The target is a DUF2442 domain-containing protein from an Acidobacteriota bacterium, possibly just one domain of it.

Target sequence: MKNILVRVVSAEYVKGYQLRVRFSDGEEKVVDFTRWIRGEMFKLLANKRQFKRFFIAGGTVCWPNGADIAPETLRNYDEASSAA

Starting minibinder, 94 residues: SRRVSRRELEEIDRILAEAIEAARRRSGRLAEKLRDLREAVREGRMEPYDALEFMVALVRKQLGVEVDAEEAARRFREGLEEGFRYVLEIIRAQ

Predicted starting complex, target first:
């Protein structure tokens, strides 16, 4: 069921501003967070050490400054189209 | 950096458990995230100061309330668990 509630269960730092995200259904993808440079994520992109301080809570990726991103947004992320 | 004693970690864990219970009546979302935060601290995946920053941010976002992060940090420097107790008091006051 593709429409079952989407949850992130883990993430690993890859490089730059990229995390490998694993979803509750076993899907994994590499997400480049630079595309969300606007808003709260902008501050994280200024310092990779702050970006690496991510935490999984409430089924998604969160950072200590209060930034998070909807798990559906991560699920719908297309690795190929973001590279453009 | 300052080493955190087992006693301090146990007290922080108890305060987080109380915060989860207090949050349940206000926001199931907050309680869920605090529960995940508590487990991260228990398993050593998150340092106490980072956990305090997360707790402040979660309470601000999920309850829509003011939290004085400088006061939380000041109390944390006086006794690690005191920073968490400050935020717990704010949750309970809602």
């Amino acid at each position: 069921m593709k429409n079952i509630l989407v949850r992130v269960v883990s993430a690993e730092y890859v490089k730059g501003y990229q995390l490998r995200v694993r979803f509750s259904d076993g899907e994994e993808k590499v997400v480049d967070f630079t595309r969300w440079i606007r808003g709260e994520m902008f501050k994280l992109l200024a310092n990779k050490r702050q970006f690496k301080r991510f935490f999984i809570a409430g089924g998604t990726v969160c950072w200590p400054n209060g930034a998070d991103i909807a798990p559906e947004t991560l699920r719908n992320y297309d690795e190929a189209s973001s590279a453009a | 950096s300052r080493r955190v004693s087992r006693r301090e970690l146990e007290e922080i864990d108890r305060i987080l458990a109380e915060a989860i219970e207090a949050a349940r009546r206000r926001s199931g979302r907050l309680a869920e995230k605090l529960r995940d935060l508590r487990e991260a601290v228990r398993e050593g995946r998150m340092e106490p100061y980072d956990a305090l920053e997360f707790m402040v941010a979660l309470v601000r976002k999920q309850l829509g309330v003011e939290v004085d992060a400088e006061e939380a940090a000041r109390r944390f420097r006086e006794g690690l668990e005191e920073g968490f107790r400050y935020v717990l008091e704010i949750i309970r006051a809602q």

The site spans target residues Arg53 to Asp68, mostly strands and loops, along with Arg7. All structures and binding effects described here are computed, not measured. Each candidate mutates the template, the best binder so far.

## Candidate 1

Q: Binder Asp36, in helix 2, lies against target Phe55 and Ala57 and hydrogen-bonds to the target backbone at Gly58. What does D36A do?

A: Predicted binding is much weaker, and no reliable pose emerges. Alanine cannot make the side-chain hydrogen bond, which may anchor the helix.

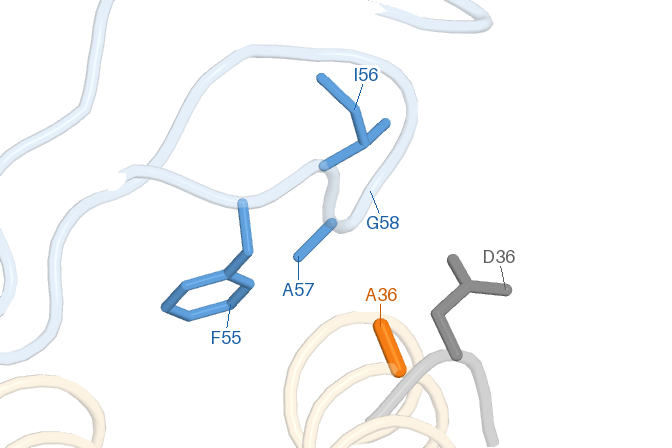
D36A near target Phe55, Ala57 and Gly58, with the old side chain gray, the new one orange and target residues blue. In every panel, a dashed line is a polar contact in that particular model; the description keeps to bonds found in a majority of the models.

## Candidate 2

Q: In helix 3, binder Asp50 and Glu53 both form salt bridges with target Arg53. How do D50N and E53Q fare together?

A: They are expected to hurt. The binder's placement becomes uncertain, plausibly because neutral amides cannot replace the charge pairing, though neither mutation is tested alone.

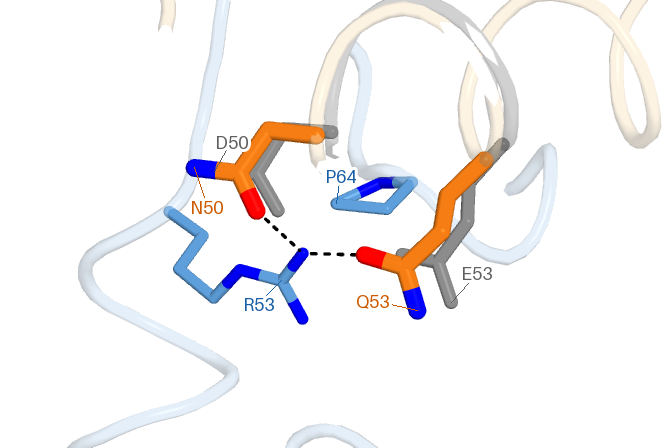
D50N and E53Q near target Arg53 and Pro64.

## Candidate 3

Q: Binder Phe54, in helix 3, nestles among target Phe55, Cys62, Trp63 and Pro64. What follows from F54R?

A: The mutation is predicted to be highly deleterious and yields no dependable pose. A charged side chain probably suits this hydrophobic patch poorly.

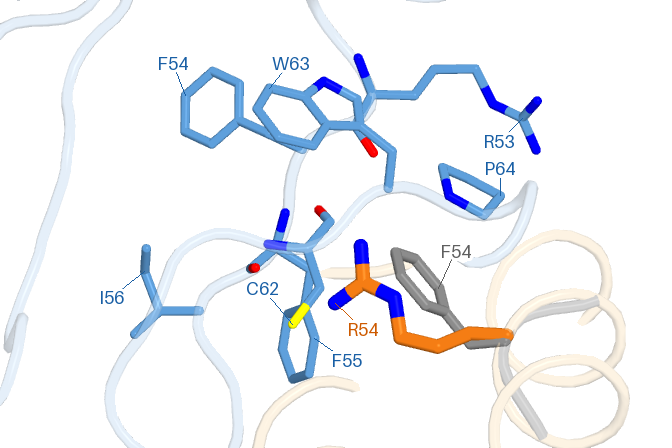
F54R, overlaid on the template's pose, with target Phe55, Cys62, Trp63 and Pro64.

## Candidate 4

Q: Binder Lys33, in helix 2, touches target Ala57 and Gly58 and pairs with target Asp68. What happens with K33M?

A: Predicted binding is stronger, and this becomes the template. Met33 keeps only the contact with target Ala57, suggesting that a nonpolar chain there is worth more than the salt bridge.

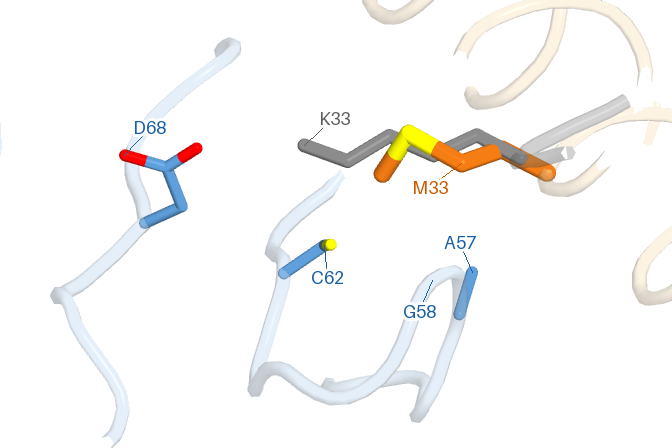
K33M beside target Ala57, Gly58 and Asp68.

## Candidate 5

Q: Binder Glu32, in helix 2, pairs with target Arg7 and touches target Gly58, while binder Met46, in a loop, meets target Phe55. What do E32K and M46V do?

A: The pair is predicted to impair binding. Val46 still reaches target Phe55, but Lys32 puts a positive charge near target Arg7. Binder Met33 gains target Gly58, and binder Phe54 loses target Cys62. Repulsion is a likely cause, though M46V may contribute.

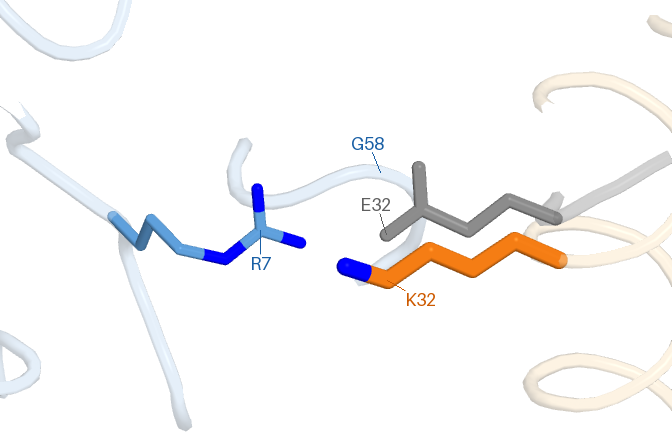
E32K beside target Arg7 and Gly58.

## Candidate 6

Q: Binder Phe54 sits in the hydrophobic patch, and the binder's own Ala57, also in helix 3, grazes target Trp63, Pro64 and Gly66. What about F54L with A57G?

A: Predicted binding is weaker. Leu54 keeps target Phe55 and Pro64 but loses Cys62 and Trp63, Gly57 only skims the surface, and binder Leu37 loses target Phe55. Reduced packing or glycine's tendency to loosen helices could be responsible.

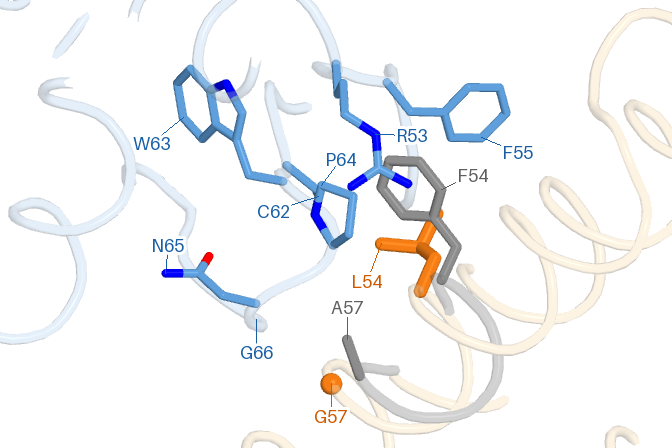
F54L and A57G near target Phe55, Cys62, Trp63 and Pro64.

## Candidate 7

Q: Binder Leu58, in helix 3, makes no consistent contact with the target. What does L58F change?

A: It is expected to help greatly and joins the template. Phe58 reaches target Phe55, Ala57 and Cys62, so the larger ring seems to fill space that leucine leaves empty.

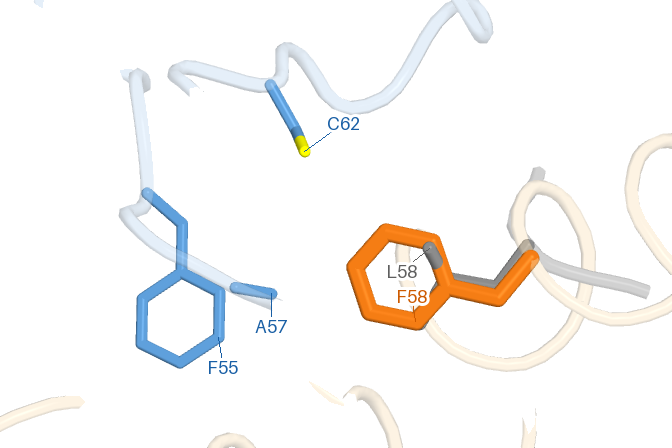
L58F with target Phe55, Ala57 and Cys62.

## Candidate 8

Q: Binder Ala40, in helix 2, touches target Phe55, part of the patch under binder Phe54. How do A40V and F54H fare?

A: Together they are predicted to be deleterious. Val40 retains its contact. His54 hydrogen-bonds to the backbone of target Arg53 and keeps the patch except for Cys62. The polar ring may fit less well, or valine may crowd the interface.

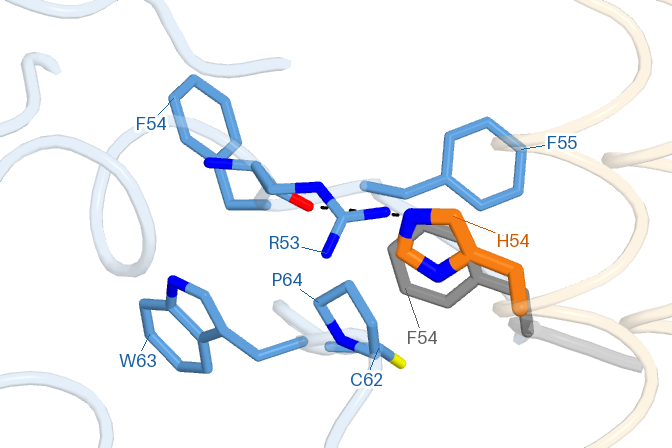
F54H with target Arg53, Phe55, Cys62, Trp63 and Pro64.

## Candidate 9

Q: Binder Arg29, in helix 2, hydrogen-bonds to the backbone of target Gly58. What is the effect of R29F?

A: It is predicted to be roughly neutral, and the template keeps arginine. Phe29 rests against target Gly58, perhaps trading the hydrogen bond for packing of similar value.

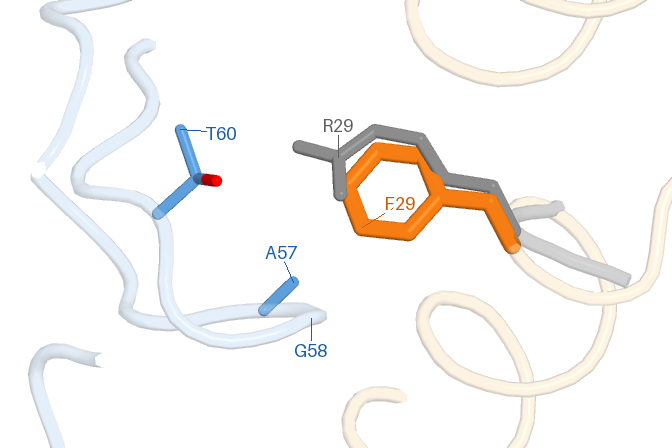
R29F near target Ala57, Gly58 and Thr60.

## Candidate 10

Q: Binder Leu37, in helix 2, contacts target Phe55, and binder Asp50 pairs with target Arg53. What do L37Y and D50T do?

A: They are predicted to improve binding, and both enter the template. Tyr37 covers target Phe55 and Ala57, while Thr50 only brushes target Arg53. Binder Arg29 trades its hydrogen bond for a salt bridge with target Asp68, binder Phe58 exchanges target Ala57 for Gly66 and Asp68, and binder Asp36 loses target Phe55. Aromatic packing may outweigh the lost charge pair, but neither mutation can be credited alone.

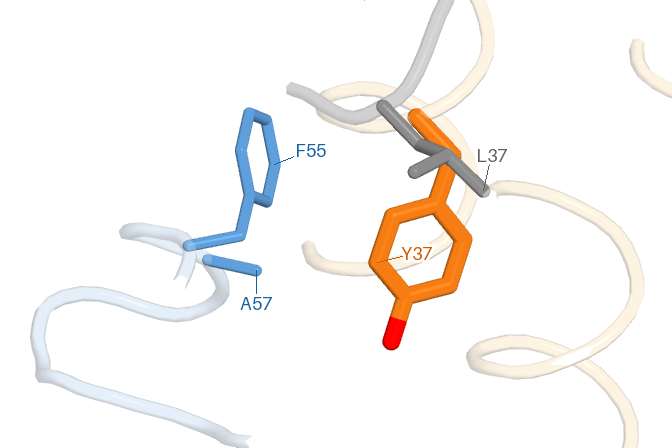
L37Y beside target Phe55 and Ala57.

## Candidate 11

Q: Binder Glu53 now makes the only salt bridge to target Arg53. What happens with E53Y?

A: Predicted binding is far weaker. Tyr53 merely grazes target Pro64, apparently offering little in return for the lost charge.

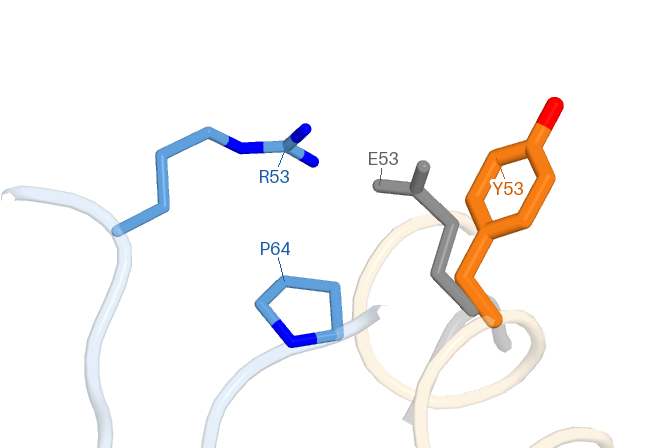
E53Y near target Arg53 and Pro64.

## Candidate 12

Q: Binder Lys61, in helix 3, pairs with target Asp68 and hydrogen-bonds to the backbone of target Gly66. How does K61Y fare?

A: It is expected to hurt badly. Tyr61 leans on target Gly66, and binder Glu53 gains target Pro64, but this packing seemingly cannot replace lysine's polar interactions.

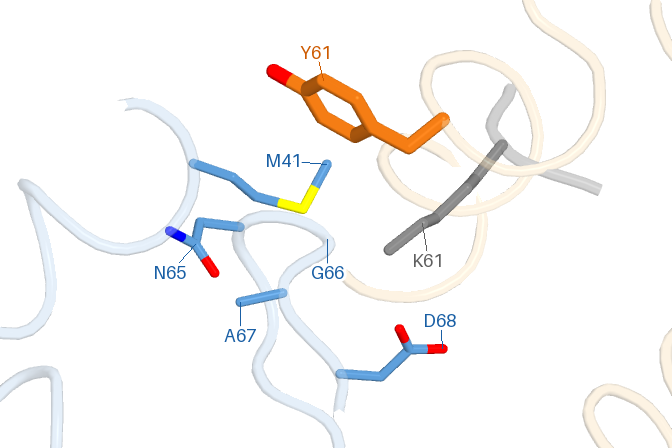
K61Y near target Gly66 and Asp68.

## Candidate 13

Q: Binder Asp36 still touches target Ala57 and bonds to the backbone of target Gly58. What does D36M do?

A: It is predicted to impair binding severely, leaving no trustworthy pose. As with alanine, the missing hydrogen bond is a likely cause, and nonpolar bulk does not appear to compensate.

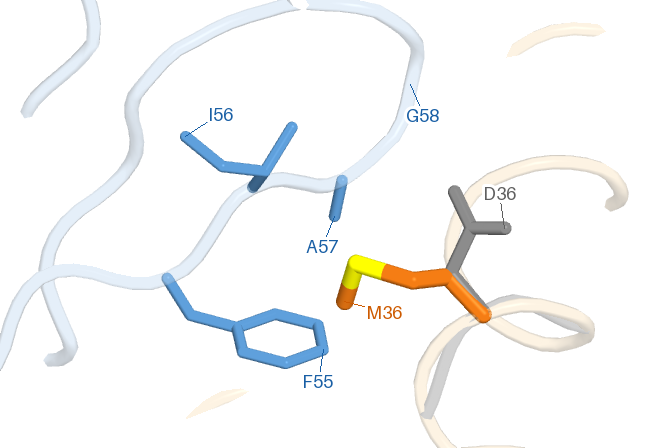
D36M, overlaid on the template's pose, with target Ala57 and Gly58.

## Candidate 14

Q: What follows when E53M replaces the binder glutamate that pairs with target Arg53?

A: Predicted binding is weaker. Met53 makes only glancing contact with target Arg53 and Pro64. The lost salt bridge again seems responsible, although a flexible chain may be easier to accommodate than tyrosine.

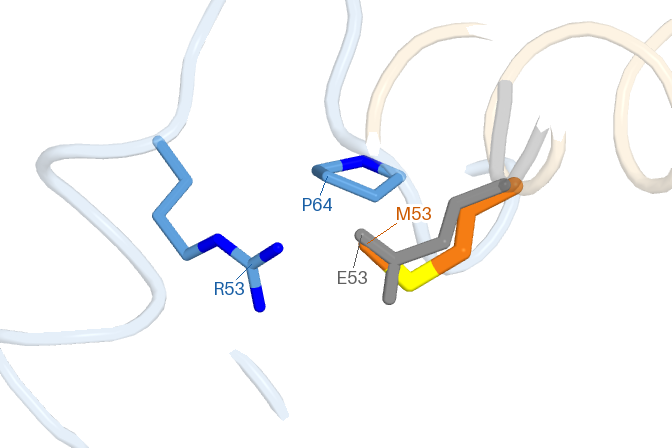
E53M near target Arg53 and Pro64.

## Candidate 15

Q: D36N turns binder Asp36, hydrogen-bonded to target Gly58, into an amide of similar size. What is the result?

A: The mutation is predicted to be strongly deleterious, and the binder cannot be placed with confidence. Since asparagine can also hydrogen-bond, the position appears to need the carboxylate itself, a stronger acceptor.

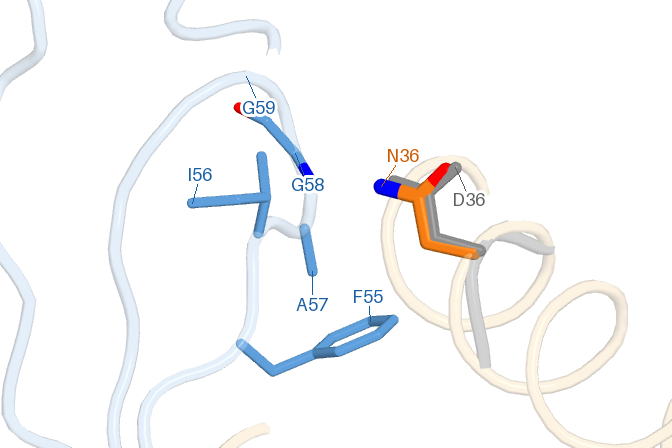
D36N, overlaid on the template's pose, with target Ala57, Gly58 and Gly59.

## Candidate 16

Q: Binder Glu53 pairs with target Arg53, and binder Phe58 lies against target Cys62, Gly66 and Asp68. What do E53N and F58L do?

A: They are expected to hurt greatly. Asn53 just brushes target Pro64, Leu58 has no lasting contact, and binder Lys61 loses its hydrogen bond to target Gly66. Earlier single mutations suggest that both changes contribute.

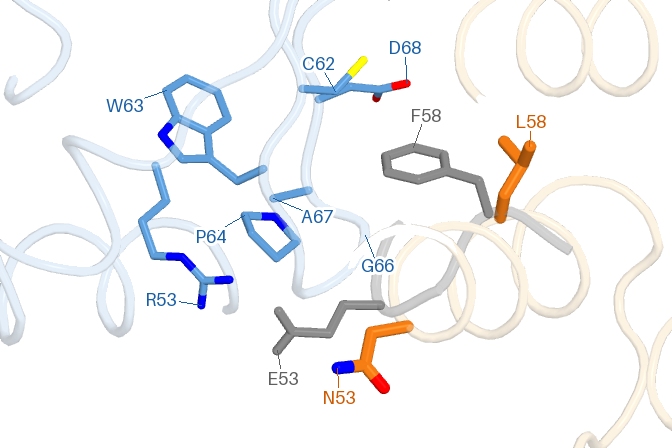
E53N and F58L with target Arg53, Cys62, Gly66 and Asp68.

## The final design

Candidate 10 is the best overall, carrying K33M, L37Y, D50T and L58F. Its predicted binding is far stronger than that of the starting design, and its interface is modelled with confidence.

Final sequence: SRRVSRRELEEIDRILAEAIEAARRRSGRLAEMLRDYREAVREGRMEPYTALEFMVAFVRKQLGVEVDAEEAARRFREGLEEGFRYVLEIIRAQ

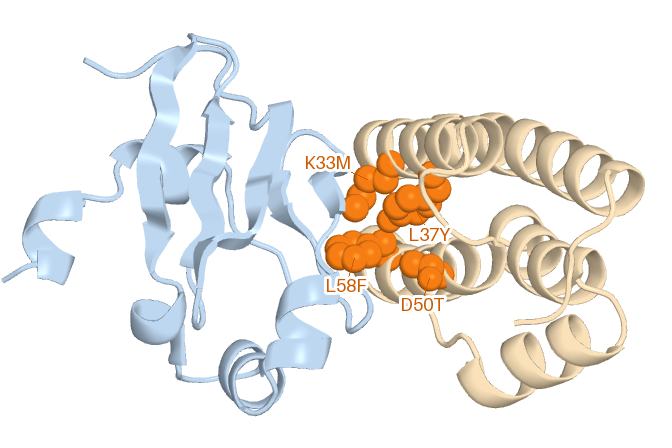
The final complex, with the target pale blue, the binder pale orange and side chains that differ from the start as orange spheres.

The predictions favor a binder with an aromatic center: Phe54 on target Phe55, Cys62, Trp63 and Pro64, with Phe58 beside it. On helix 2 they favor nonpolar Met33 against target Ala57 and probably Tyr37, which is tested only alongside D50T.

Around that center they favor specific charges on the binder: Asp36 for the backbone of target Gly58, Glu53 for target Arg53, Lys61 for target Gly66 and Asp68, and, less certainly, Glu32 for target Arg7. Binder position 29 accepts arginine or phenylalanine, and position 50 seems able to spare its charge. The changes to avoid are neutralizing binder Asp36, Glu53 or Lys61, placing a positive charge near target Arg7, shrinking either central phenylalanine, and making position 54 polar or charged.